# Side-chain changes in a minibinder against cu1912

The target is the nucleoid-associated protein cu1912 from Corynebacterium urealyticum, or possibly one domain of it: MSQPNMNDIMAQAQRMQKQLQEAQAEIVASSIVGEAGNGKVTLVLSGGGEVQDLKIDQEVVDPEDVETLQDLIIGAFQDANQKLQDLAQEKMGPLADLGGGGLPF

The starting design is an 80-residue minibinder: MSRRSARRRRREERREYYRAVYIRAIDRFLRLAGDSDEKARRIRRLKREAERIIEEIPDNLERFFREMNRIFDELVEIFR

Predicted structure:
């Protein structure tokens, strides 16, 4: 193993932090569309977790059956959230090696 | 498997994934502290804080990342 010095260690730590921040910024800047009811309910979720839009086709709006609409809205959010977590794992997956392989020590 | 059980399992899988990214990195900083009791103590405090953030997983990923970035800023400062 090479003899690391403090400057090399510091530089690698800063690169690791920067790579983490860049992946995080890409995730936060994303926009994810979730769907339910064959697309009759769609929801746009930001990478930061904010709901930005919700669209409901009037076909699924029934005042006598509000529970189904509620389920579809929740389902659209869950679909968007799952897609966001999949994106986060895709962007962060390479970084799991930073803890194991990126530092000289 | 029920919907509630599947959501709990996915949440636990995400926690394990974030530990692999963040906690392993902090443990490397801890090894860098060497014989410095002061640096080791500061890093262990930051590690416990990171563990709490991962366990609680904020509802907002941007908030989660912001809290983790603060911890890593402090880690880097320990060695400056």
């Amino acid at each position: 193993m090479s003899q690391p010095n403090m400057n090399d260690i510091m530089a690698q730590a800063q690169r690791m932090q920067k790579q983490l921040q860049e992946a995080q910024a890409e995730i936060v800047a994303s926009s994810i569309v979730g769907e339910a009811g064959n697309g009759k309910v769609t929801l746009v979720l930001s990478g930061g977790g904010e709901v930005q839009d919700l669209k409901i086709d009037q076909e699924v709006v029934d005042p006598e059956d509000v529970e189904t609409l509620q389920d579809l809205i929740i389902g659209a959010f869950q679909d968007a959230n799952q897609k966001l977590q999949d994106l986060a794992q895709e962007k962060m997956g390479p970084l799991a090696d930073l803890g194991g392989g990126g530092l000289p020590f | 498997m029920s919907r509630r059980s599947a959501r709990r399992r996915r949440r636990e899988e995400r926690r394990e994934y974030y530990r692999a990214v963040y906690i392993r990195a902090i443990d490397r900083f801890l090894r860098l502290a060497g014989d410095s009791d002061e640096k080791a103590r500061r890093i262990r405090r930051l590690k416990r804080e990171a563990e709490r953030i991962i366990e609680e997983i904020p509802d907002n990923l941007e908030r989660f990342f912001r809290e983790m970035n603060r911890i890593f800023d402090e880690l880097v400062e320990i060695f400056r």

The site is mostly helical. The binder's first helix lies against target residues from I9 to Q24 and from Q82 to the chain's end, while its third helix meets M10, the stretch from Q17 to V28, and L84. This surface mixes nonpolar side chains with glutamines, which offer both packing and hydrogen bonds.

All structures and binding effects here are computed estimates that only experiments could confirm. Each candidate is made from, and compared with, the best design so far, called the parent. Changes always refer to binder residues.

## 1. D35G

D35 sits in a binder loop and makes no steady contact with the target. The D35G candidate will presumably bind on par with the parent.

Glycine makes no steady contact either, so the lost charge probably matters little. Elsewhere, binder F29 reaches target I9 and Q12, and binder F72 reaches M16, without evident benefit. The starting design remains the parent.

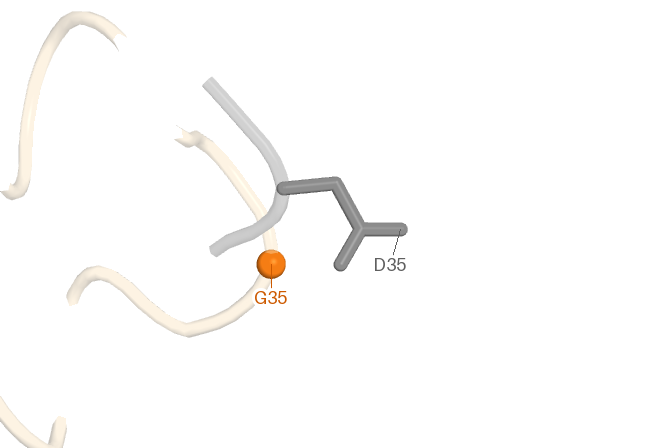
D35G, with no target residue near enough to draw; close-ups show old side chains in gray, new ones in orange and target residues in blue. Dashes in these pictures mark polar contacts in a single prediction; the discussion ignores those that don't recur across predictions.

## 2. L32Y

L32, in helix 1, rests against target I9 and F105. Predicted binding by the L32Y candidate trails that of the parent.

The tyrosine touches target Q3 through M6 as well as I9, and hydrogen-bonds to the P4 backbone. However, the binder shifts position: its N69 gains a backbone hydrogen bond to target Q17, but its Y22 loses the bond to Q24 and its F72 leaves L20. The larger ring may win local contacts at the expense of the overall fit. L32 stays.

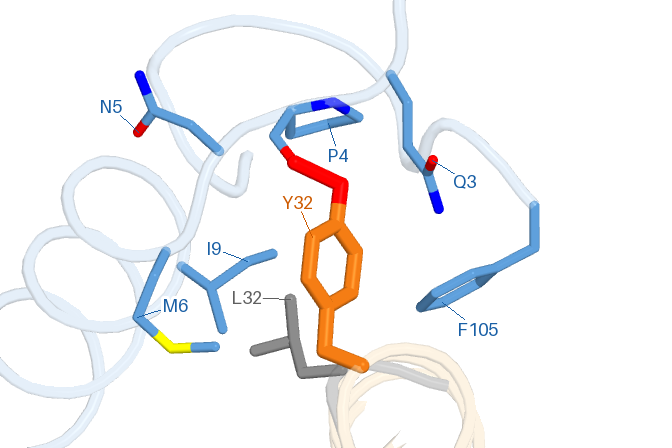
L32Y beside target Q3, P4, N5, M6, I9 and F105.

## 3. Y17F

Y17, in helix 1, lies against target Q89, M92 and G93 and hydrogen-bonds to their backbone. With Y17F, computed affinity improves greatly.

Phenylalanine gives up the hydrogen bonding but keeps the packing and adds target A88. Binder L61 now touches G48 and forms a backbone-to-backbone hydrogen bond with it, while binder V76 reaches Q17. A partly buried hydroxyl must repay the cost of leaving water, and a plain ring probably settles more easily against this helix. This candidate becomes the parent.

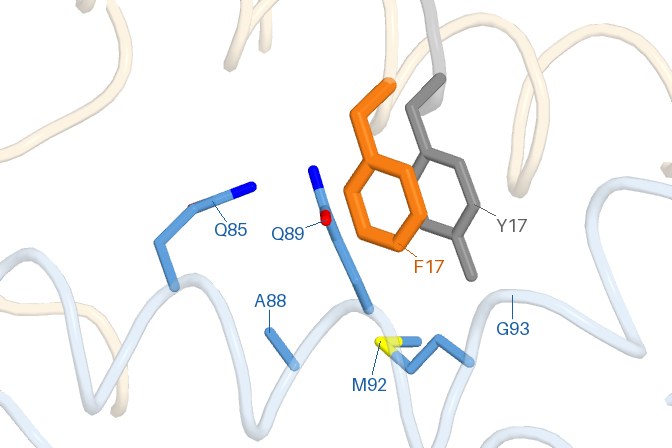
Y17F beside target Q85, A88, Q89, M92 and G93.

## 4. F29I and D73S

F29, in helix 1, contacts target A13 and M16, and D73, in helix 3, hydrogen-bonds to target Q17. If this pair of changes is tested, it should come out ahead of the parent.

I29 keeps both partners and adds I9 and Q12, while S73 preserves the bond to Q17 without a charge. Binder K39 and F79 gain target M6 and M10, respectively, and binder V76 moves from Q17 to Q14. Smaller side chains may let the helices sit closer, although neither change can be credited alone. Both are carried forward.

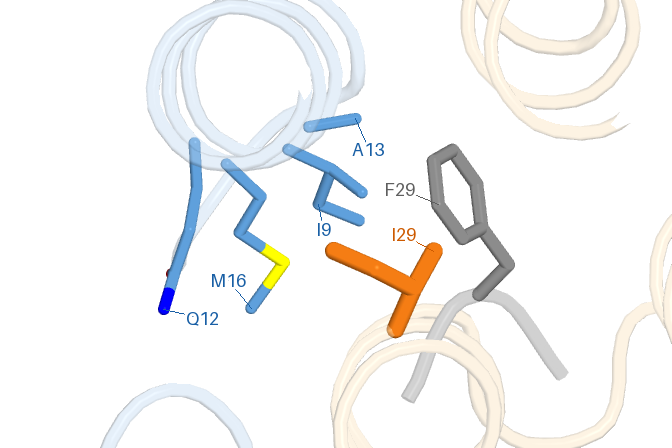
F29I beside target I9, Q12, A13 and M16.

## 5. F17L and I29T

Binder F17 covers target A88, Q89, M92 and G93, while I29 touches I9, Q12, A13 and M16. The candidate with both changes is predicted to have lower affinity.

L17 no longer reaches G93, and T29 only grazes M16. Binder F72 also leaves Q17, although binder R3 and R10 find I74 and N81. Reduced packing is a plausible cause, but the loss cannot be divided between the two changes. Neither is kept.

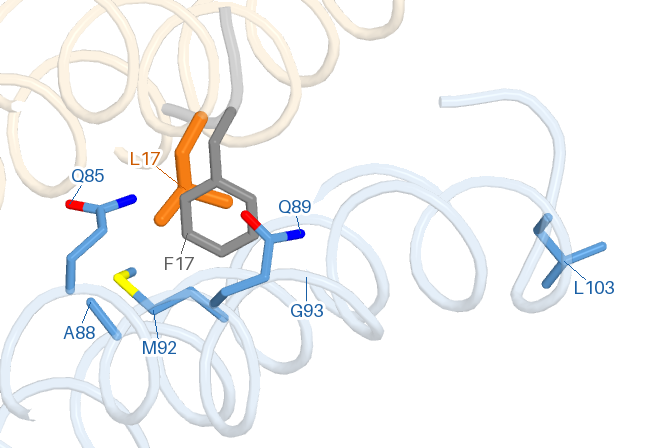
F17L beside target Q85, A88, Q89, M92, G93 and L103.

## 6. A20S

A20, in helix 1, just brushes target A96. In the model, the A20S candidate is neither a stronger nor a weaker binder than the parent.

Serine is equally peripheral, which probably explains why its hydroxyl matters so little. A new hydrogen bond from binder R28 to target Q12 brings no clear advantage. The parent is unchanged.

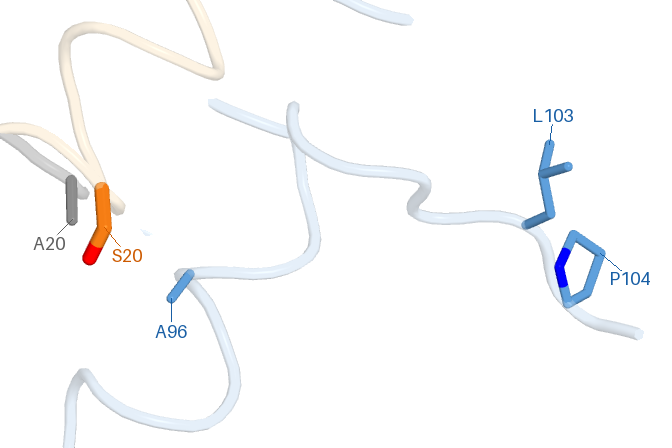
A20S near target A96, L103 and P104.

## 7. R10M

R10, in helix 1, makes only glancing contact with target Q82 in the parent. The R10M candidate is expected to bind about as well as the parent.

Methionine also barely reaches Q82. In this arrangement, neither a charged nor a nonpolar side chain seems to have much to grip. The change is not adopted here.

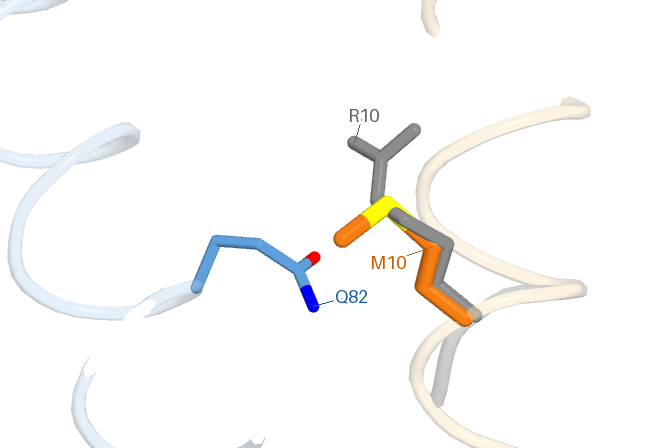
R10M near target Q82.

## 8. R3W and R10M

R3, near the start of helix 1, has no steady target partner, and R10 skims target Q82. Modelled binding by the double variant surpasses that of the parent.

W3 lies against target I74 and F77, and M10 now meets F77 and N81. Binder A6 and R7 gain Q78 and F77, respectively, and R14 hydrogen-bonds to N81. In exchange, binder Y22 leaves M92, I29 leaves I9, and L61 leaves L84.

Because R10M alone makes little difference, the tryptophan appears to tip the balance, probably by anchoring the helix end on a nonpolar patch. Whether it needs the methionine is untested. Both changes enter the parent.

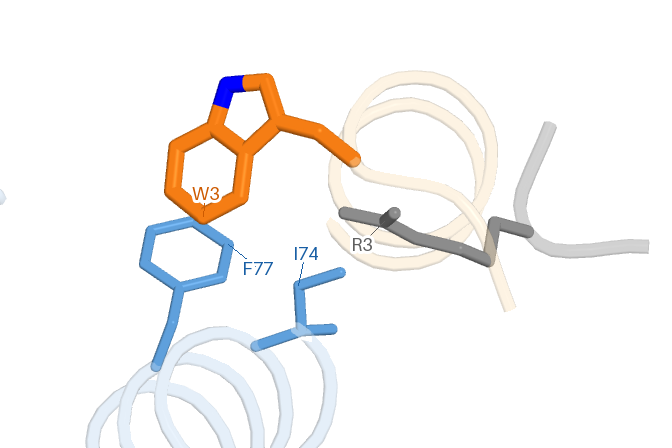
R3W beside target I74 and F77, with the old binder laid onto the new pose.

## 9. R7H

R7, in helix 1, leans on target F77. With R7H, predicted affinity is maintained.

The shorter histidine hardly reaches F77. That contact is probably dispensable, perhaps because binder W3, A6 and M10 also surround the ring. R7 is retained.

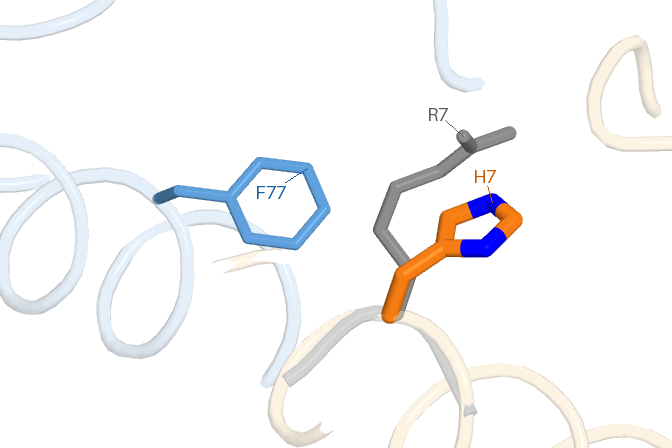
R7H near target F77.

## 10. A33K

A33, in helix 1, lies at the edge of contact with target I9. If tested, A33K should come out level with the parent.

Lysine stretches to target M6, presumably using the hydrocarbon part of its side chain. Such a flexible contact at the rim may add little. The parent keeps alanine.

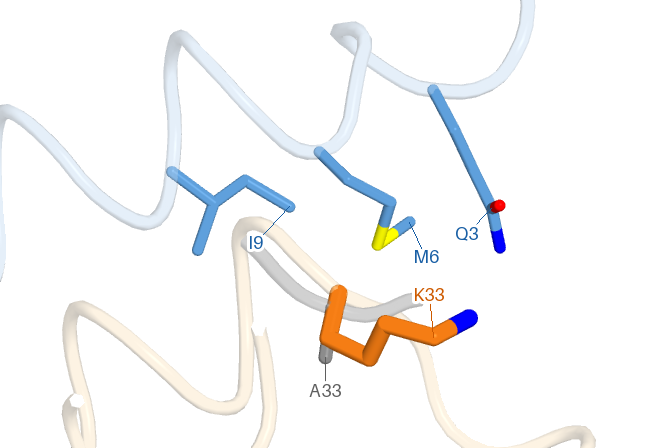
A33K near target Q3, M6 and I9.

## 11. E13D and F17Y

In helix 1, E13 has no steady partner, while F17 now lies along target Q85, A88, Q89 and M92. Together, the changes are predicted to lower affinity.

D13 only grazes Q85. Y17 hydrogen-bonds to the A88 backbone but loses the packing against Q85. Candidate 3 makes the restored hydroxyl the likelier cause, although aspartate, which forms helices less readily than glutamate, may contribute. Both changes are dropped.

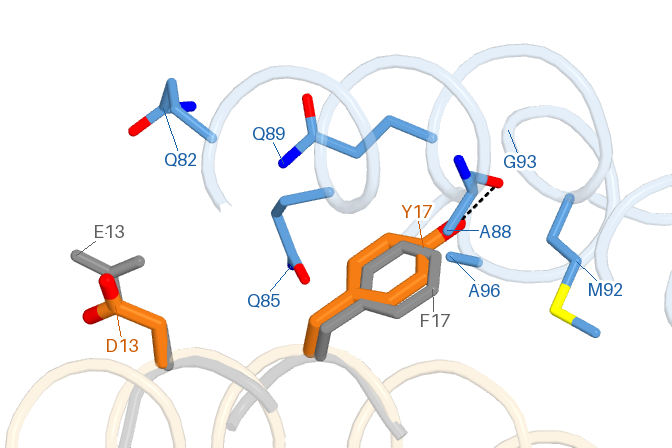
F17Y and E13D near target Q82, Q85, A88, Q89, M92, G93 and A96.

## 12. A6F

A6, in helix 1, contacts target F77 and Q78. The A6F candidate is computed to bind much as the parent does.

Phenylalanine keeps these partners and adds N81, but binder R7 loses F77 and binder F65 loses M92. The extra bulk appears to redistribute packing without improving it. A6 stays.

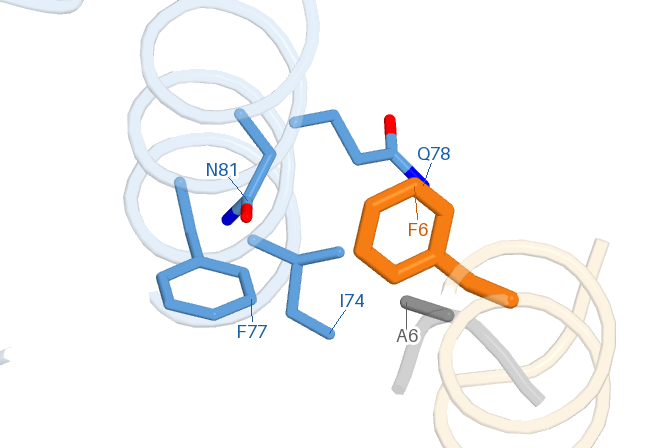
A6F beside target I74, F77, Q78 and N81.

## 13. D59K and F65L

D59, in a binder loop, brushes target G48 and G49. F65, in helix 3, nestles among target Q24, I27, V28 and M92. This candidate will presumably bind far more weakly than the parent.

K59 has no steady partner, and L65 retains only Q24. Binder A6, R7 and R14 lose their contacts with Q78, F77 and N81, respectively, while new hydrogen bonds join binder E13 to N81 and binder N69 to Q21. Leucine probably underfills the space that the ring spans, though the charge reversal at 59 could share responsibility. The parent stands.

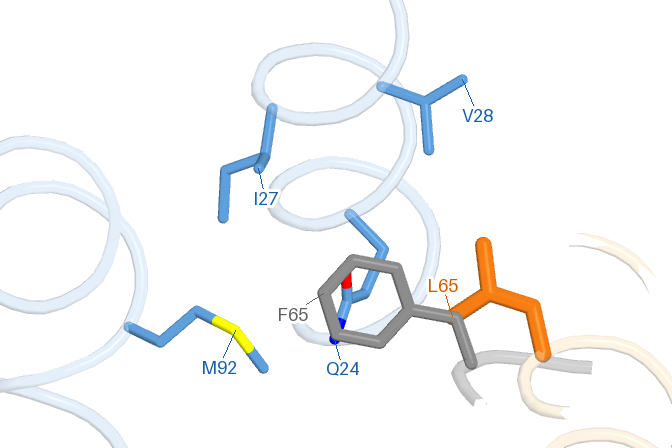
F65L beside target Q24, I27, V28 and M92.

## 14. R80V

R80, the binder's last residue, barely meets target M10. Predicted binding by the R80V candidate resembles that of the parent.

Valine makes the same marginal contact, suggesting that this side chain contributes little in either form. The change is not kept.

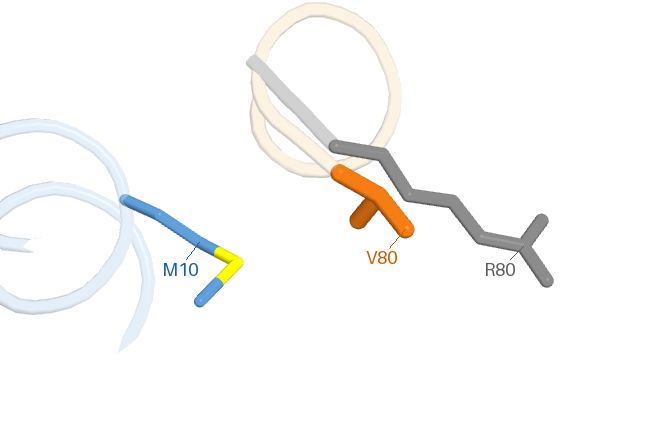
R80V near target M10.

## 15. A20L and I29Q

Binder A20 skims target A96, and I29 rests on A13 and M16. With both changes, computed affinity holds about steady.

L20 remains peripheral, and Q29 keeps A13 but loses M16. Position 29 therefore seems to tolerate a polar residue, at least alongside L20, which cautions against blaming the threonine's polarity in candidate 5. Neither change is carried forward.

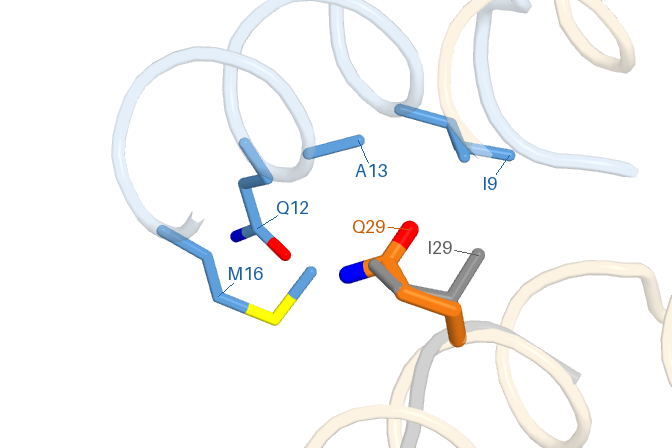
I29Q beside target I9, Q12, A13 and M16.

## 16. F17Q and F79I

Binder F17 covers target Q85, A88, Q89 and M92, while F79, in helix 3, covers M6, I9 and M10. If tested, this candidate should fall far behind the parent.

Q17 of the binder offers only a hydrogen bond to the target's Q85 backbone, and I79 holds only M10. Binder I29, K39 and F65 also lose A13, M6 and M92, respectively. Removing both rings probably loosens two separate patches, in unknown proportions. Both phenylalanines stay.

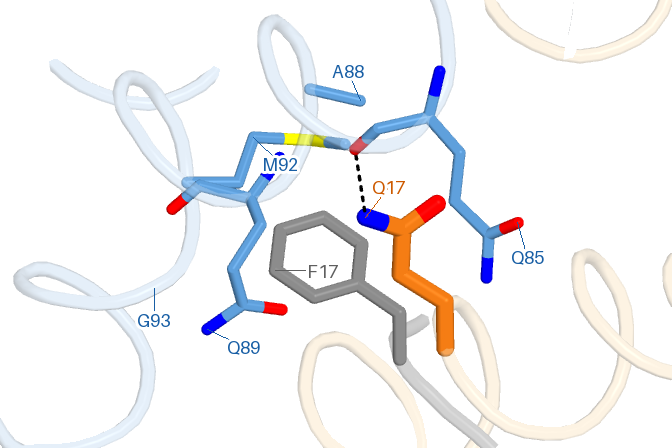
F17Q beside target Q85, A88, Q89, M92 and G93.

## 17. F17T and Y22Q

Binder F17 packs along the target helix from Q85 to M92. Y22, also in helix 1, touches target L20 and hydrogen-bonds to Q24. The pair of changes is predicted to reduce affinity sharply.

T17 hydrogen-bonds to Q85 but loses the ring's packing. Q22 only grazes L20 and M92, with no bond to Q24, and binder F65 leaves M92. Smaller polar groups seem unable to replace this aromatic surface, although their effects are not separated. The parent is retained.

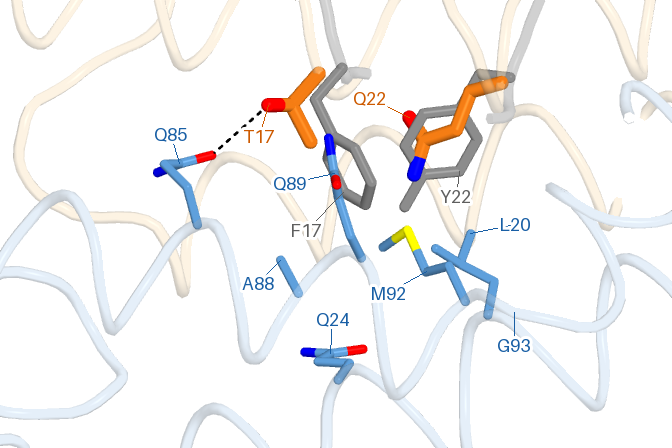
F17T and Y22Q near target L20, Q24, Q85, A88, Q89, M92 and G93.

## 18. M10Y and A33S

Binder M10 lies against target F77 and N81, and A33 just brushes I9. The modelled candidate is a weaker binder than the parent.

Y10 keeps N81 but loses F77, and binder R14 no longer hydrogen-bonds to N81. S33 remains marginal. The rigid ring may fit less well than flexible methionine, but a contribution from serine cannot be excluded. Neither change is kept.

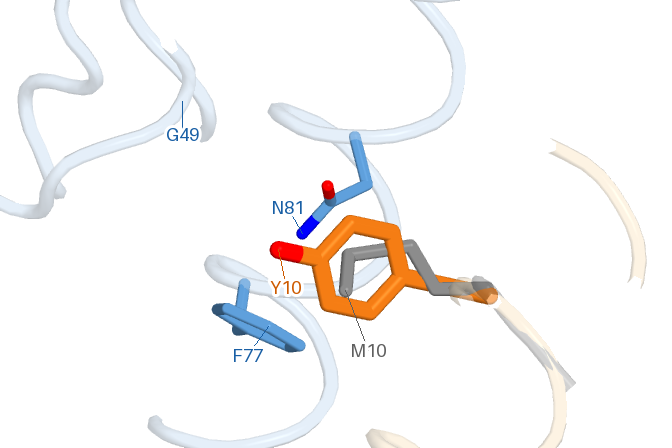
M10Y near target G49, F77 and N81.

## The final design

The best design is candidate 8, which carries R3W, R10M, Y17F, F29I and D73S: MSWRSARRRMREERREFYRAVYIRAIDRILRLAGDSDEKARRIRRLKREAERIIEEIPDNLERFFREMNRIFSELVEIFR

It is predicted to bind far better than the starting design, and its interface is modelled with confidence.

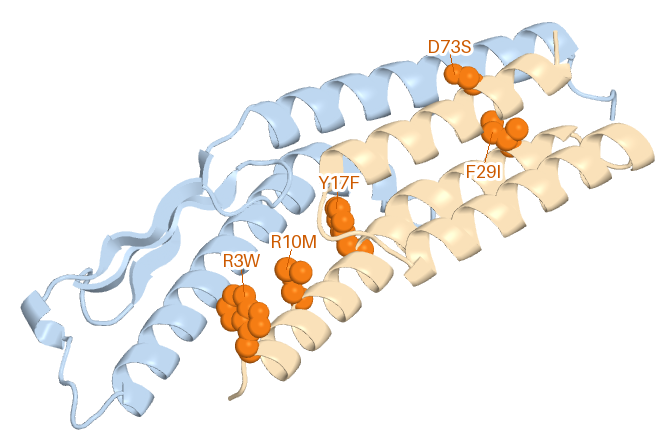
The final complex, with the target in pale blue, the binder in pale orange and side chains that differ from the start as orange spheres.

## What the target wants from a binder

The predictions favor aromatic side chains spread along the site. The clearest case is phenylalanine at binder position 17, against target Q85, A88, Q89 and M92. Tryptophan at 3 covers I74 and F77, with methionine at 10 beside it. F65 against I27, V28 and M92, F79 against M6, I9 and M10, and Y22 against L20 also appear worth keeping, though each is replaced only in a paired change.

Around these anchors, the favored design places moderate nonpolar side chains at 29 and 32 and phenylalanine at 72. Hydrogen bonds join binder R14 to target N81, Y22 and N69 to Q24, S73 to Q17, and the L61 backbone to G48. Positions 6, 7, 20, 33, 35 and 80 accept the single changes tried with little predicted effect.

The predictions argue against a hydroxyl on the ring at 17, against tyrosine at 32 and possibly at 10, and against trading the aromatic anchors for smaller or polar residues. In these models, a new hydrogen bond is a poor exchange for well-fitted packing.